User: The target is a PqqD family protein from the TACK group.

Target sequence: MAAEKLFRRGQLGETPQGEKLLVNDKGMAYLVSDPVIAIWSSFEGNTPEEVVQEVAAVIGRDPSEVREPIMQIVSQLKEAELLAPGE

Starting nanobody, numbered sequentially like the target: EVQLVESGGGLVQPGGSLRLSCAASGFSISDYSMAWFRQAPGKEREFVAESDEDLRLDYGASVVGRFTMSRDDSKNTVYLQMNSLRAEDTAVYYCAAFRRHPTYLSRIYWGQGTLVTVSS

Here is the predicted structure of the unmutated complex.
């Protein structure tokens, strides 16, 4: 299991067209899809593997089917400063 | 490294025309969706026009038929031709660049904006 606990950072926003944005604490905006928002919202002191298990259970799929996409999303969210370890 | 610089804003009478430019540097516009947005004082930023990575054009309902977006690949620049201008078109116009179909996230890059005032 990944041991690092992560917390979501930033704010959810929206373009006038209704497209979703995440805005980090530095004011950088990112266009995101609903799956990304769902993953981002799940982090309140969770490891990425815990989120993989939770998502897999909710959608009724084997964790192995969703692990790679979720880990890629987590990596990109961390790079965008939308996830960070502890407070 | 990525920069977007708008120009061409100014004061114009109702019914007039204006052409905005957005010069891009640090990337090729062919790899990005390029868009225009606008923001009037006290209002939300409003979508105006987009030329996506596949060169498809899309326009906001309030400007369709009056505004035309185009590209000049040799100058790495996009344009917004604004015709039949109305007072409600008064706003700061922003150029934006992003990838509409990213793997998961796409950072939005913004220019500094150029002011368009439509007033008699």

Expert: All the structures and outcomes here are predictions from models, and none has been checked by experiment.

User: One variant combines Phe98Ile and Tyr104Leu in the nanobody's CDR3. Phe98 rests on target Leu31, while Tyr104 lies against target Val36, Gln72, Ile73 and Gln76 and hydrogen-bonds to Gln72. What happens?

Expert: It ranks worse than the starting design, which remains the incumbent. Its position on the target is too uncertain to assign contacts. Losing either aromatic ring, or the tyrosine's hydrogen bond, could be responsible.

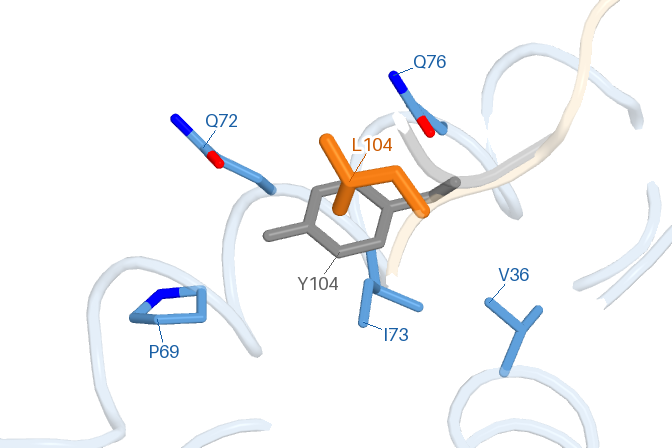
Tyr104Leu near target Val36, Gln72, Ile73 and Gln76, with the old side chain gray, the new one orange and target residues blue. Dashes in these pictures mark polar contacts in a single prediction; the text goes by what most predictions agree on, which may be fewer bonds.

User: What about Arg107Ser? That CDR3 arginine lies against target Met28 and Tyr30.

Expert: The swap is predicted to be harmful, and no reliable binding arrangement emerges. Arginine's long side chain can cover hydrophobic surface that serine is probably too short to reach.

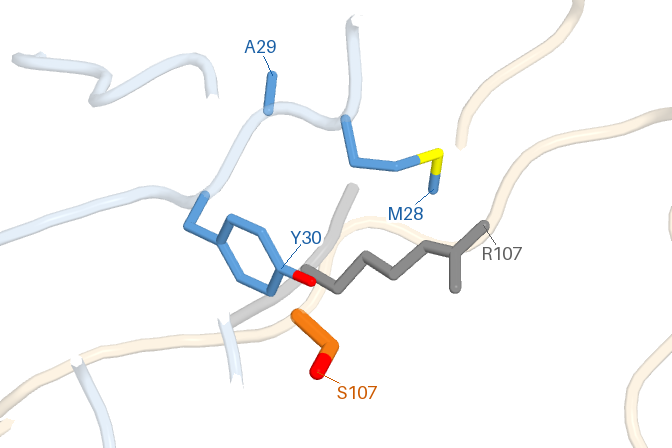
Arg107Ser beside target Met28, Ala29 and Tyr30.

User: Arg100, also in CDR3, forms a salt bridge with target Glu19. How does Arg100Glu fare?

Expert: It is a predicted loss, with the nanobody's placement unresolved. Reversing the charge likely replaces attraction to Glu19 with repulsion.

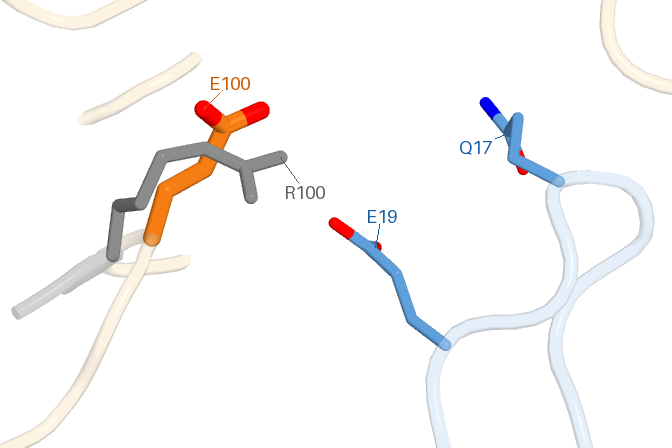
Arg100Glu near target Gln17 and Glu19.

User: And Tyr104Ile alone, replacing the ring that meets the target's helices and hydrogen-bonds to its Gln72?

Expert: That ranks worse, and the new contacts cannot be trusted. Isoleucine has no polar side-chain group, which may suit this partly hydrophobic, glutamine-lined surface poorly.

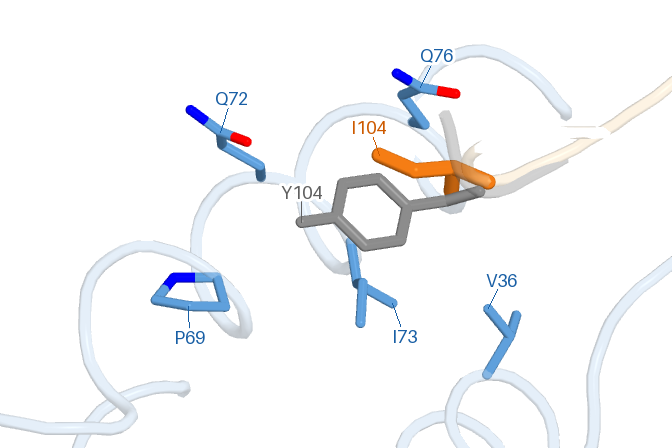
Tyr104Ile among target Val36, Gln72, Ile73 and Gln76.

User: CDR3 Ser106 makes a backbone-to-backbone hydrogen bond with target Leu31. What does Ser106Asn do?

Expert: Predicted affinity decreases, and the complex becomes ill-defined. Asparagine has the same backbone groups, so the lost side chain's contacts offer no explanation. Perhaps there is little room where the loop pairs with the target's strand.

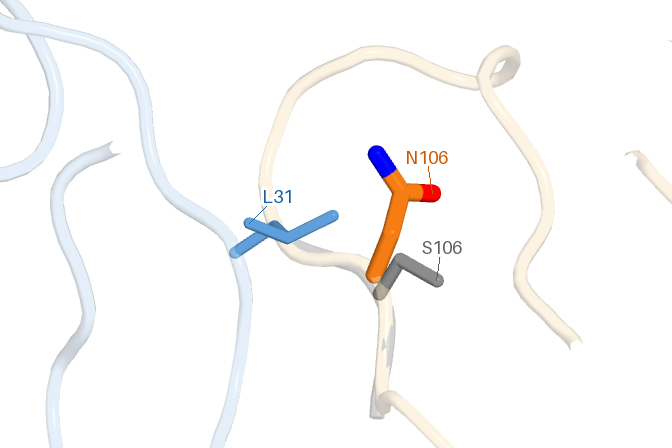
Ser106Asn next to target Leu31.

User: Suppose Tyr104Asn comes with Ile108Val. Tyr104 has its helix contacts, and CDR3 Ile108 touches target Ala29 and Leu31, with a backbone hydrogen bond to Ala29.

Expert: The pair is predicted to be harmless but no better, so the incumbent stays. Val108 keeps the isoleucine's contacts. Asn104 gives up target Gln72, still touches Val36, Ile73 and Gln76, and hydrogen-bonds to Gln76 and, backbone to backbone, to Ser33. Framework Phe47 gains contact with target Pro16, while binder Leu105 loses its backbone hydrogen bond to Gln76. The gains and losses may roughly cancel.

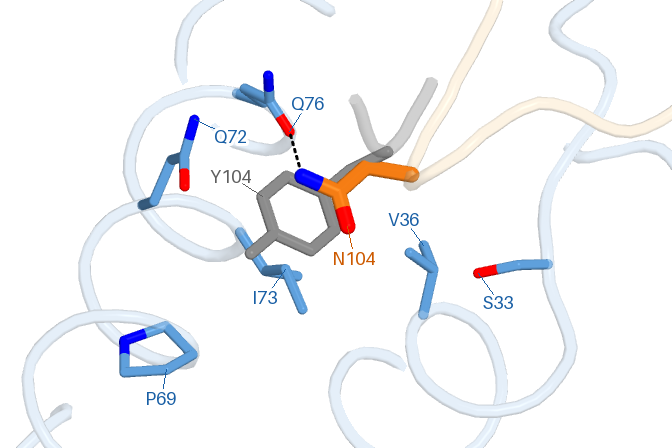
Tyr104Asn with target Ser33, Val36, Gln72, Ile73 and Gln76.

User: What if Arg100Gly removes the side chain that pairs with target Glu19?

Expert: The variant ranks worse and has no dependable placement. Glycine brings no repelling charge, so the salt bridge itself seems valuable, though a floppier loop could also contribute.

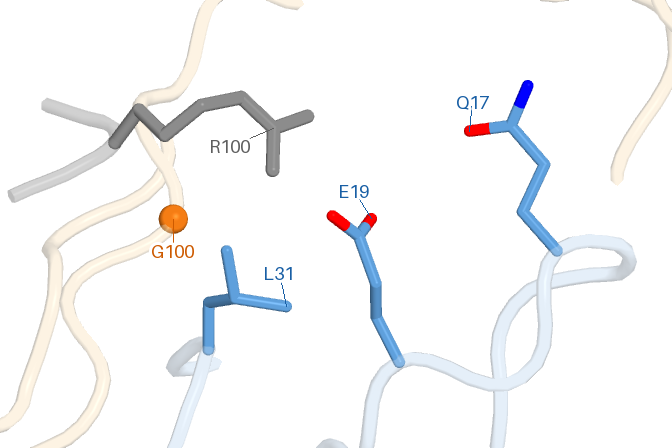
Arg100Gly near target Gln17, Glu19 and Leu31.

User: How about Phe98Ser with Ile108Val? Both original residues touch target Leu31, and Ile108 also meets Ala29.

Expert: Together they give a predicted loss, with contacts left unclear. Valine was tolerated in the earlier pair, so suspicion falls on losing the phenylalanine ring, but that swap is not isolated.

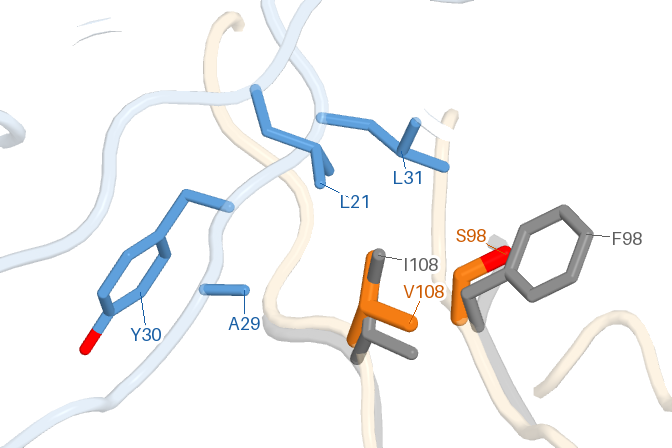
Ile108Val and Phe98Ser by target Leu21, Ala29, Tyr30 and Leu31.

User: Consider Pro102His and Thr103Asn in CDR3. Pro102 has no lasting contact with the target, and Thr103 only grazes its Gln72 and Gln76.

Expert: Predicted affinity is about unchanged, and neither swap is kept. Neither new residue engages the target consistently, which probably explains the small effect.

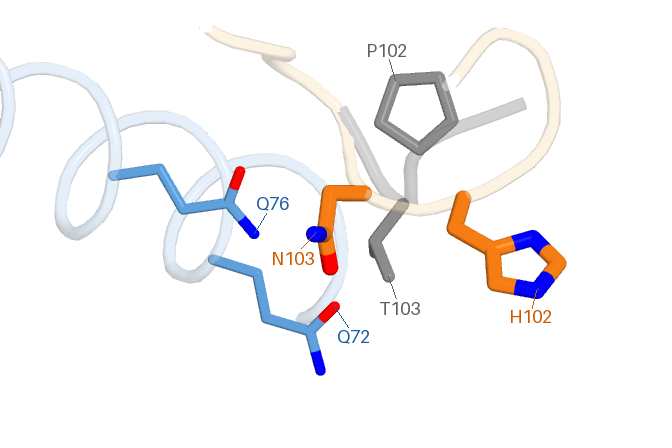
Thr103Asn and Pro102His, shown with target Gln72 and Gln76.

User: And Pro102Tyr alone, at that same unengaged proline?

Expert: This is predicted to be helpful, and the variant becomes the incumbent. Tyr102 settles against target Leu31. Its large ring plausibly covers hydrophobic surface that neither proline nor histidine held, outweighing the loss of binder Leu105's backbone hydrogen bond to target Gln76.

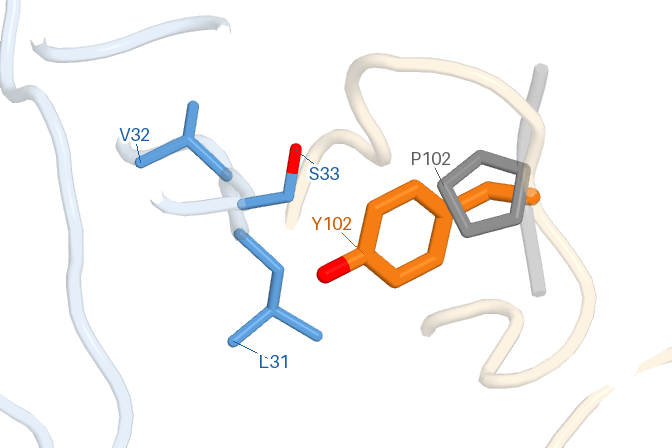
Pro102Tyr beside target Leu31, Val32 and Ser33.

User: With Tyr102 in place, what about Glu50Asp and Phe98Pro? Glu50, in CDR2, just brushes target Gln17, and Phe98 sits on target Leu31.

Expert: The predicted loss is large, and no convincing complex forms in the model. Proline removes the ring and may distort the base of CDR3, while aspartate shortens the reach toward Gln17. Either or both could matter.

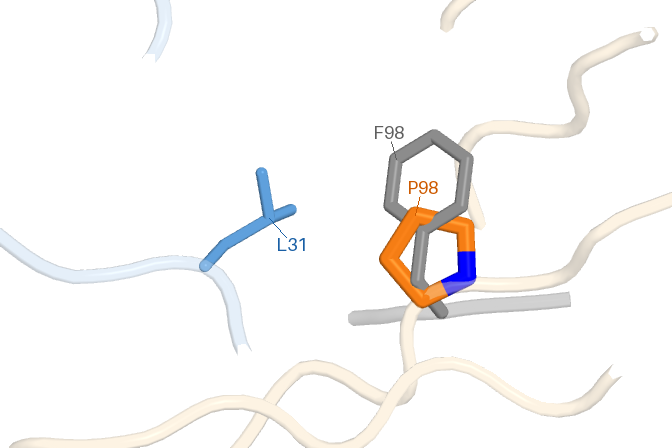
Phe98Pro next to target Leu31.

User: Does Arg100His change things at the salt bridge to target Glu19?

Expert: It ranks worse, leaving the binding arrangement uncertain. Histidine is shorter and mostly neutral. Like glutamate and glycine, it likely fails to supply the far-reaching positive charge that suits Glu19.

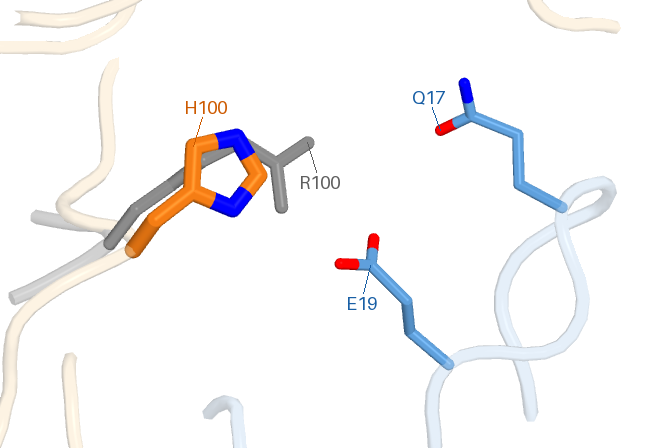
Arg100His near target Gln17 and Glu19.

User: Take Tyr102His with Thr103Ser. Tyr102 leans on target Leu31, and Thr103 now has no consistent target contact.

Expert: Predicted affinity falls, and the model cannot settle the nanobody's position. Giving up the tyrosine's contact is a plausible cause, since histidine made none earlier, but a contribution from Thr103Ser cannot be excluded.

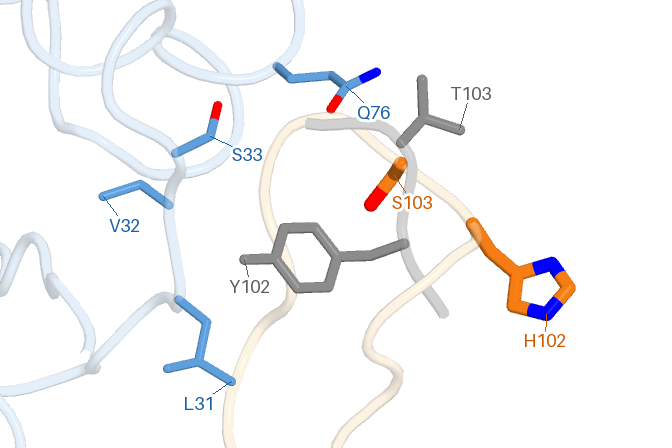
Tyr102His and Thr103Ser near target Leu31, Val32, Ser33 and Gln76.

User: What does Glu50Ser do by itself, where the glutamate only skims target Gln17?

Expert: It ranks far worse, with no trustworthy placement. So light a contact does not explain so large a drop. Glutamate's length or charge might support the nanobody's own binding surface, but that is conjecture.

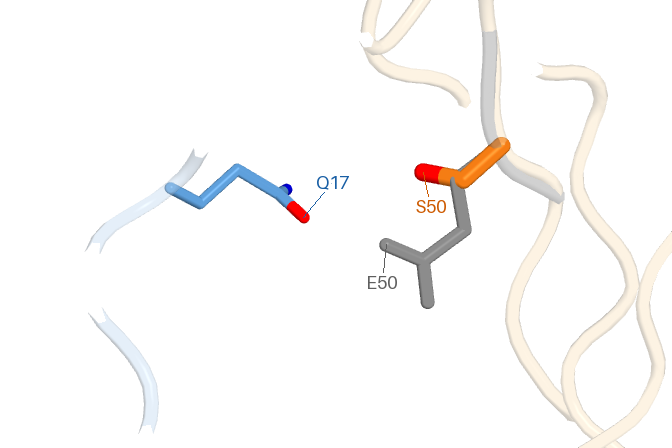
Glu50Ser near target Gln17, with the variant laid onto the earlier design's pose.

User: What about Ile108Tyr? In the incumbent, Ile108 touches target Leu31 and shares a backbone hydrogen bond with target Ala29.

Expert: Predicted affinity increases, making this the new incumbent. Tyr108 keeps the backbone bond and spreads across target Thr15, Leu21, Ala29 and Leu31. The ring probably fills out a largely hydrophobic patch on the strands that isoleucine and valine cover only partly.

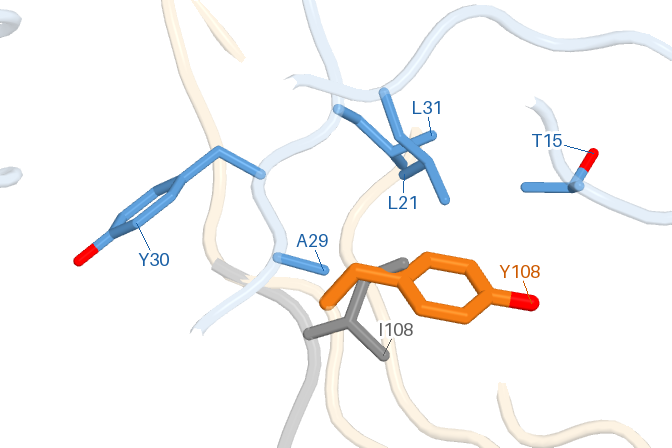
Ile108Tyr against target Thr15, Leu21, Ala29 and Leu31.

User: On that design, how do Phe98Leu and Tyr104Phe fare? Phe98 still contacts target Leu31, and Tyr104 still meets the target's helices and hydrogen-bonds to its Gln72.

Expert: The pair is predicted to be very harmful, and its contacts are unresolved. Phenylalanine at 104 loses the hydrogen-bonding hydroxyl, and leucine at 98 loses the flat ring. Both changes echo earlier losses, but their shares cannot be separated.

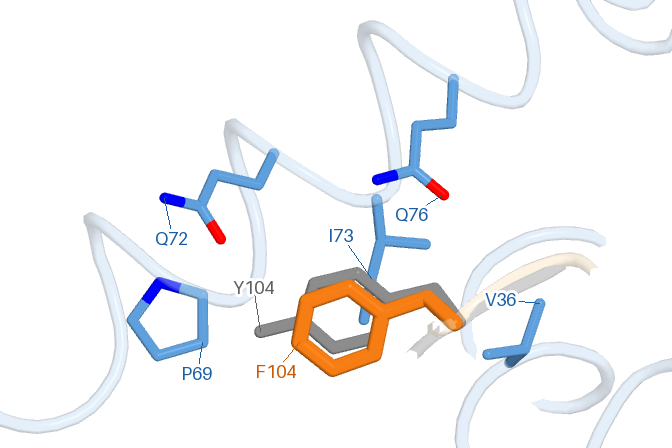
Tyr104Phe among target Val36, Gln72, Ile73 and Gln76.

User: And Arg99Leu with Leu105Ala, both in CDR3? Arg99 has only a glancing contact with target Leu31, while Leu105 nestles among target Tyr30, Val32, Val36, Gln76 and Leu77.

Expert: This variant ranks far worse, and its docking is unreliable. Alanine would likely leave a gap between the target's strand and helices, although replacing Arg99 may also disturb the loop.

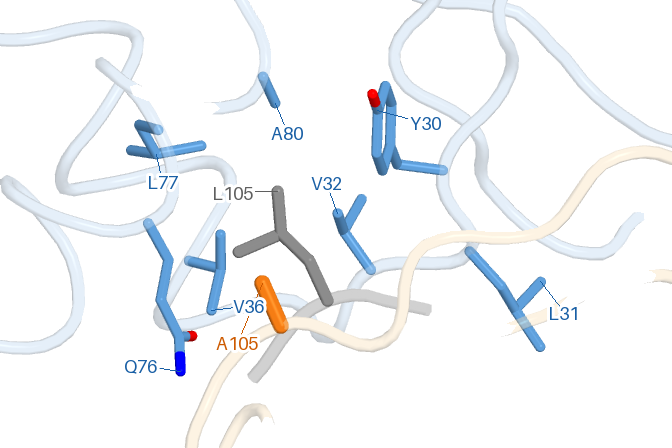
Leu105Ala amid target Tyr30, Val32, Val36, Gln76 and Leu77.

User: What happens with Tyr104Asn and Ser106Ala? Tyr104 touches target Val36, Gln72, Ile73 and Gln76, hydrogen-bonding to Gln72, and Ser106 pairs with the backbone of target Leu31.

Expert: They bring a predicted gain, and both enter the incumbent. Asn104 again touches target Val36, Ile73 and Gln76 and hydrogen-bonds to Gln76 and the Ser33 backbone. Ala106 keeps the bond to Leu31, while binder Leu105 loses contact with Val36. Asparagine probably meets the polar needs of 104, and alanine is small enough for 106. Neither swap appears alone, so the credit belongs to the pair.

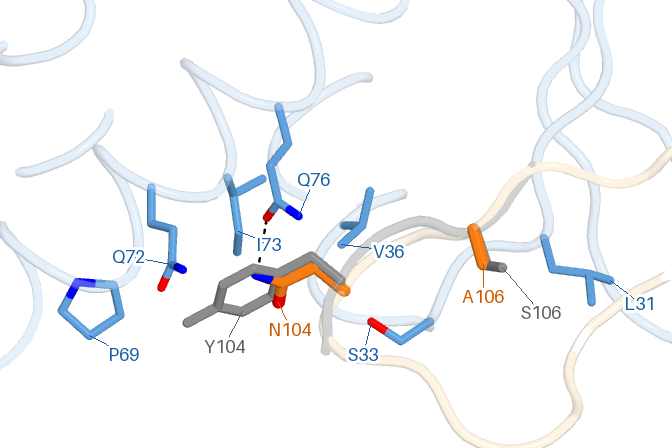
Tyr104Asn and Ser106Ala with target Leu31, Ser33, Val36, Ile73 and Gln76.

User: Which design comes out best overall?

Expert: The one carrying Pro102Tyr, Tyr104Asn, Ser106Ala and Ile108Tyr. It ranks far better than the start, though its predicted interface is only moderately confident.

Final sequence: EVQLVESGGGLVQPGGSLRLSCAASGFSISDYSMAWFRQAPGKEREFVAESDEDLRLDYGASVVGRFTMSRDDSKNTVYLQMNSLRAEDTAVYYCAAFRRHYTNLARYYWGQGTLVTVSS

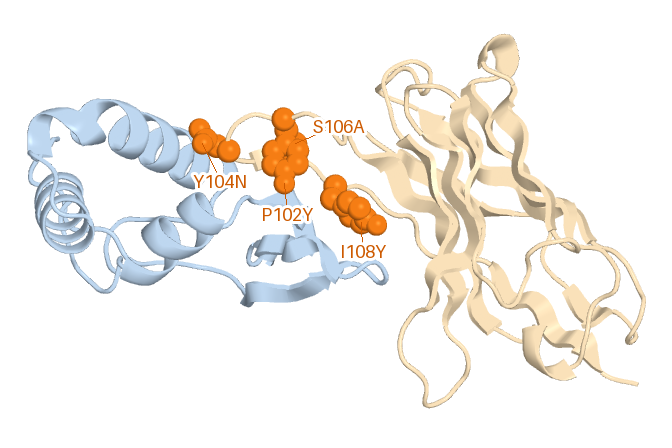
The whole final complex, with the target pale blue, the binder pale orange and side chains that differ from the start as orange spheres.

User: So what does this target want from a binder?

Expert: The predictions favor a CDR3 that runs along the target's strand, with binder positions 104, 106 and 108 making backbone hydrogen bonds to target Ser33, Leu31 and Ala29. Large rings suit the surface around target Leu31: Tyr102 also reaches Val32, and Tyr108 extends to Thr15 and Leu21. Binder Phe98, on Leu31, and Leu105, against target Tyr30 and Gln76, look worth keeping, though both were changed only alongside other residues.

Position 104 appears to need a hydrogen-bonding side chain facing the helix glutamines, and 106 a small one. The predictions also favor Arg100 opposite target Glu19 and Arg107 across target Met28 and Tyr30. Outside CDR3, binder Glu50 hydrogen-bonds to target Gln17 in the final model, with framework Phe47 also on Gln17, and Phe37 and Arg45 on target Pro16.

They disfavor losing the positive charge at 100, shortening Glu50 or Arg107, enlarging 106, and placing a purely hydrophobic side chain at 104.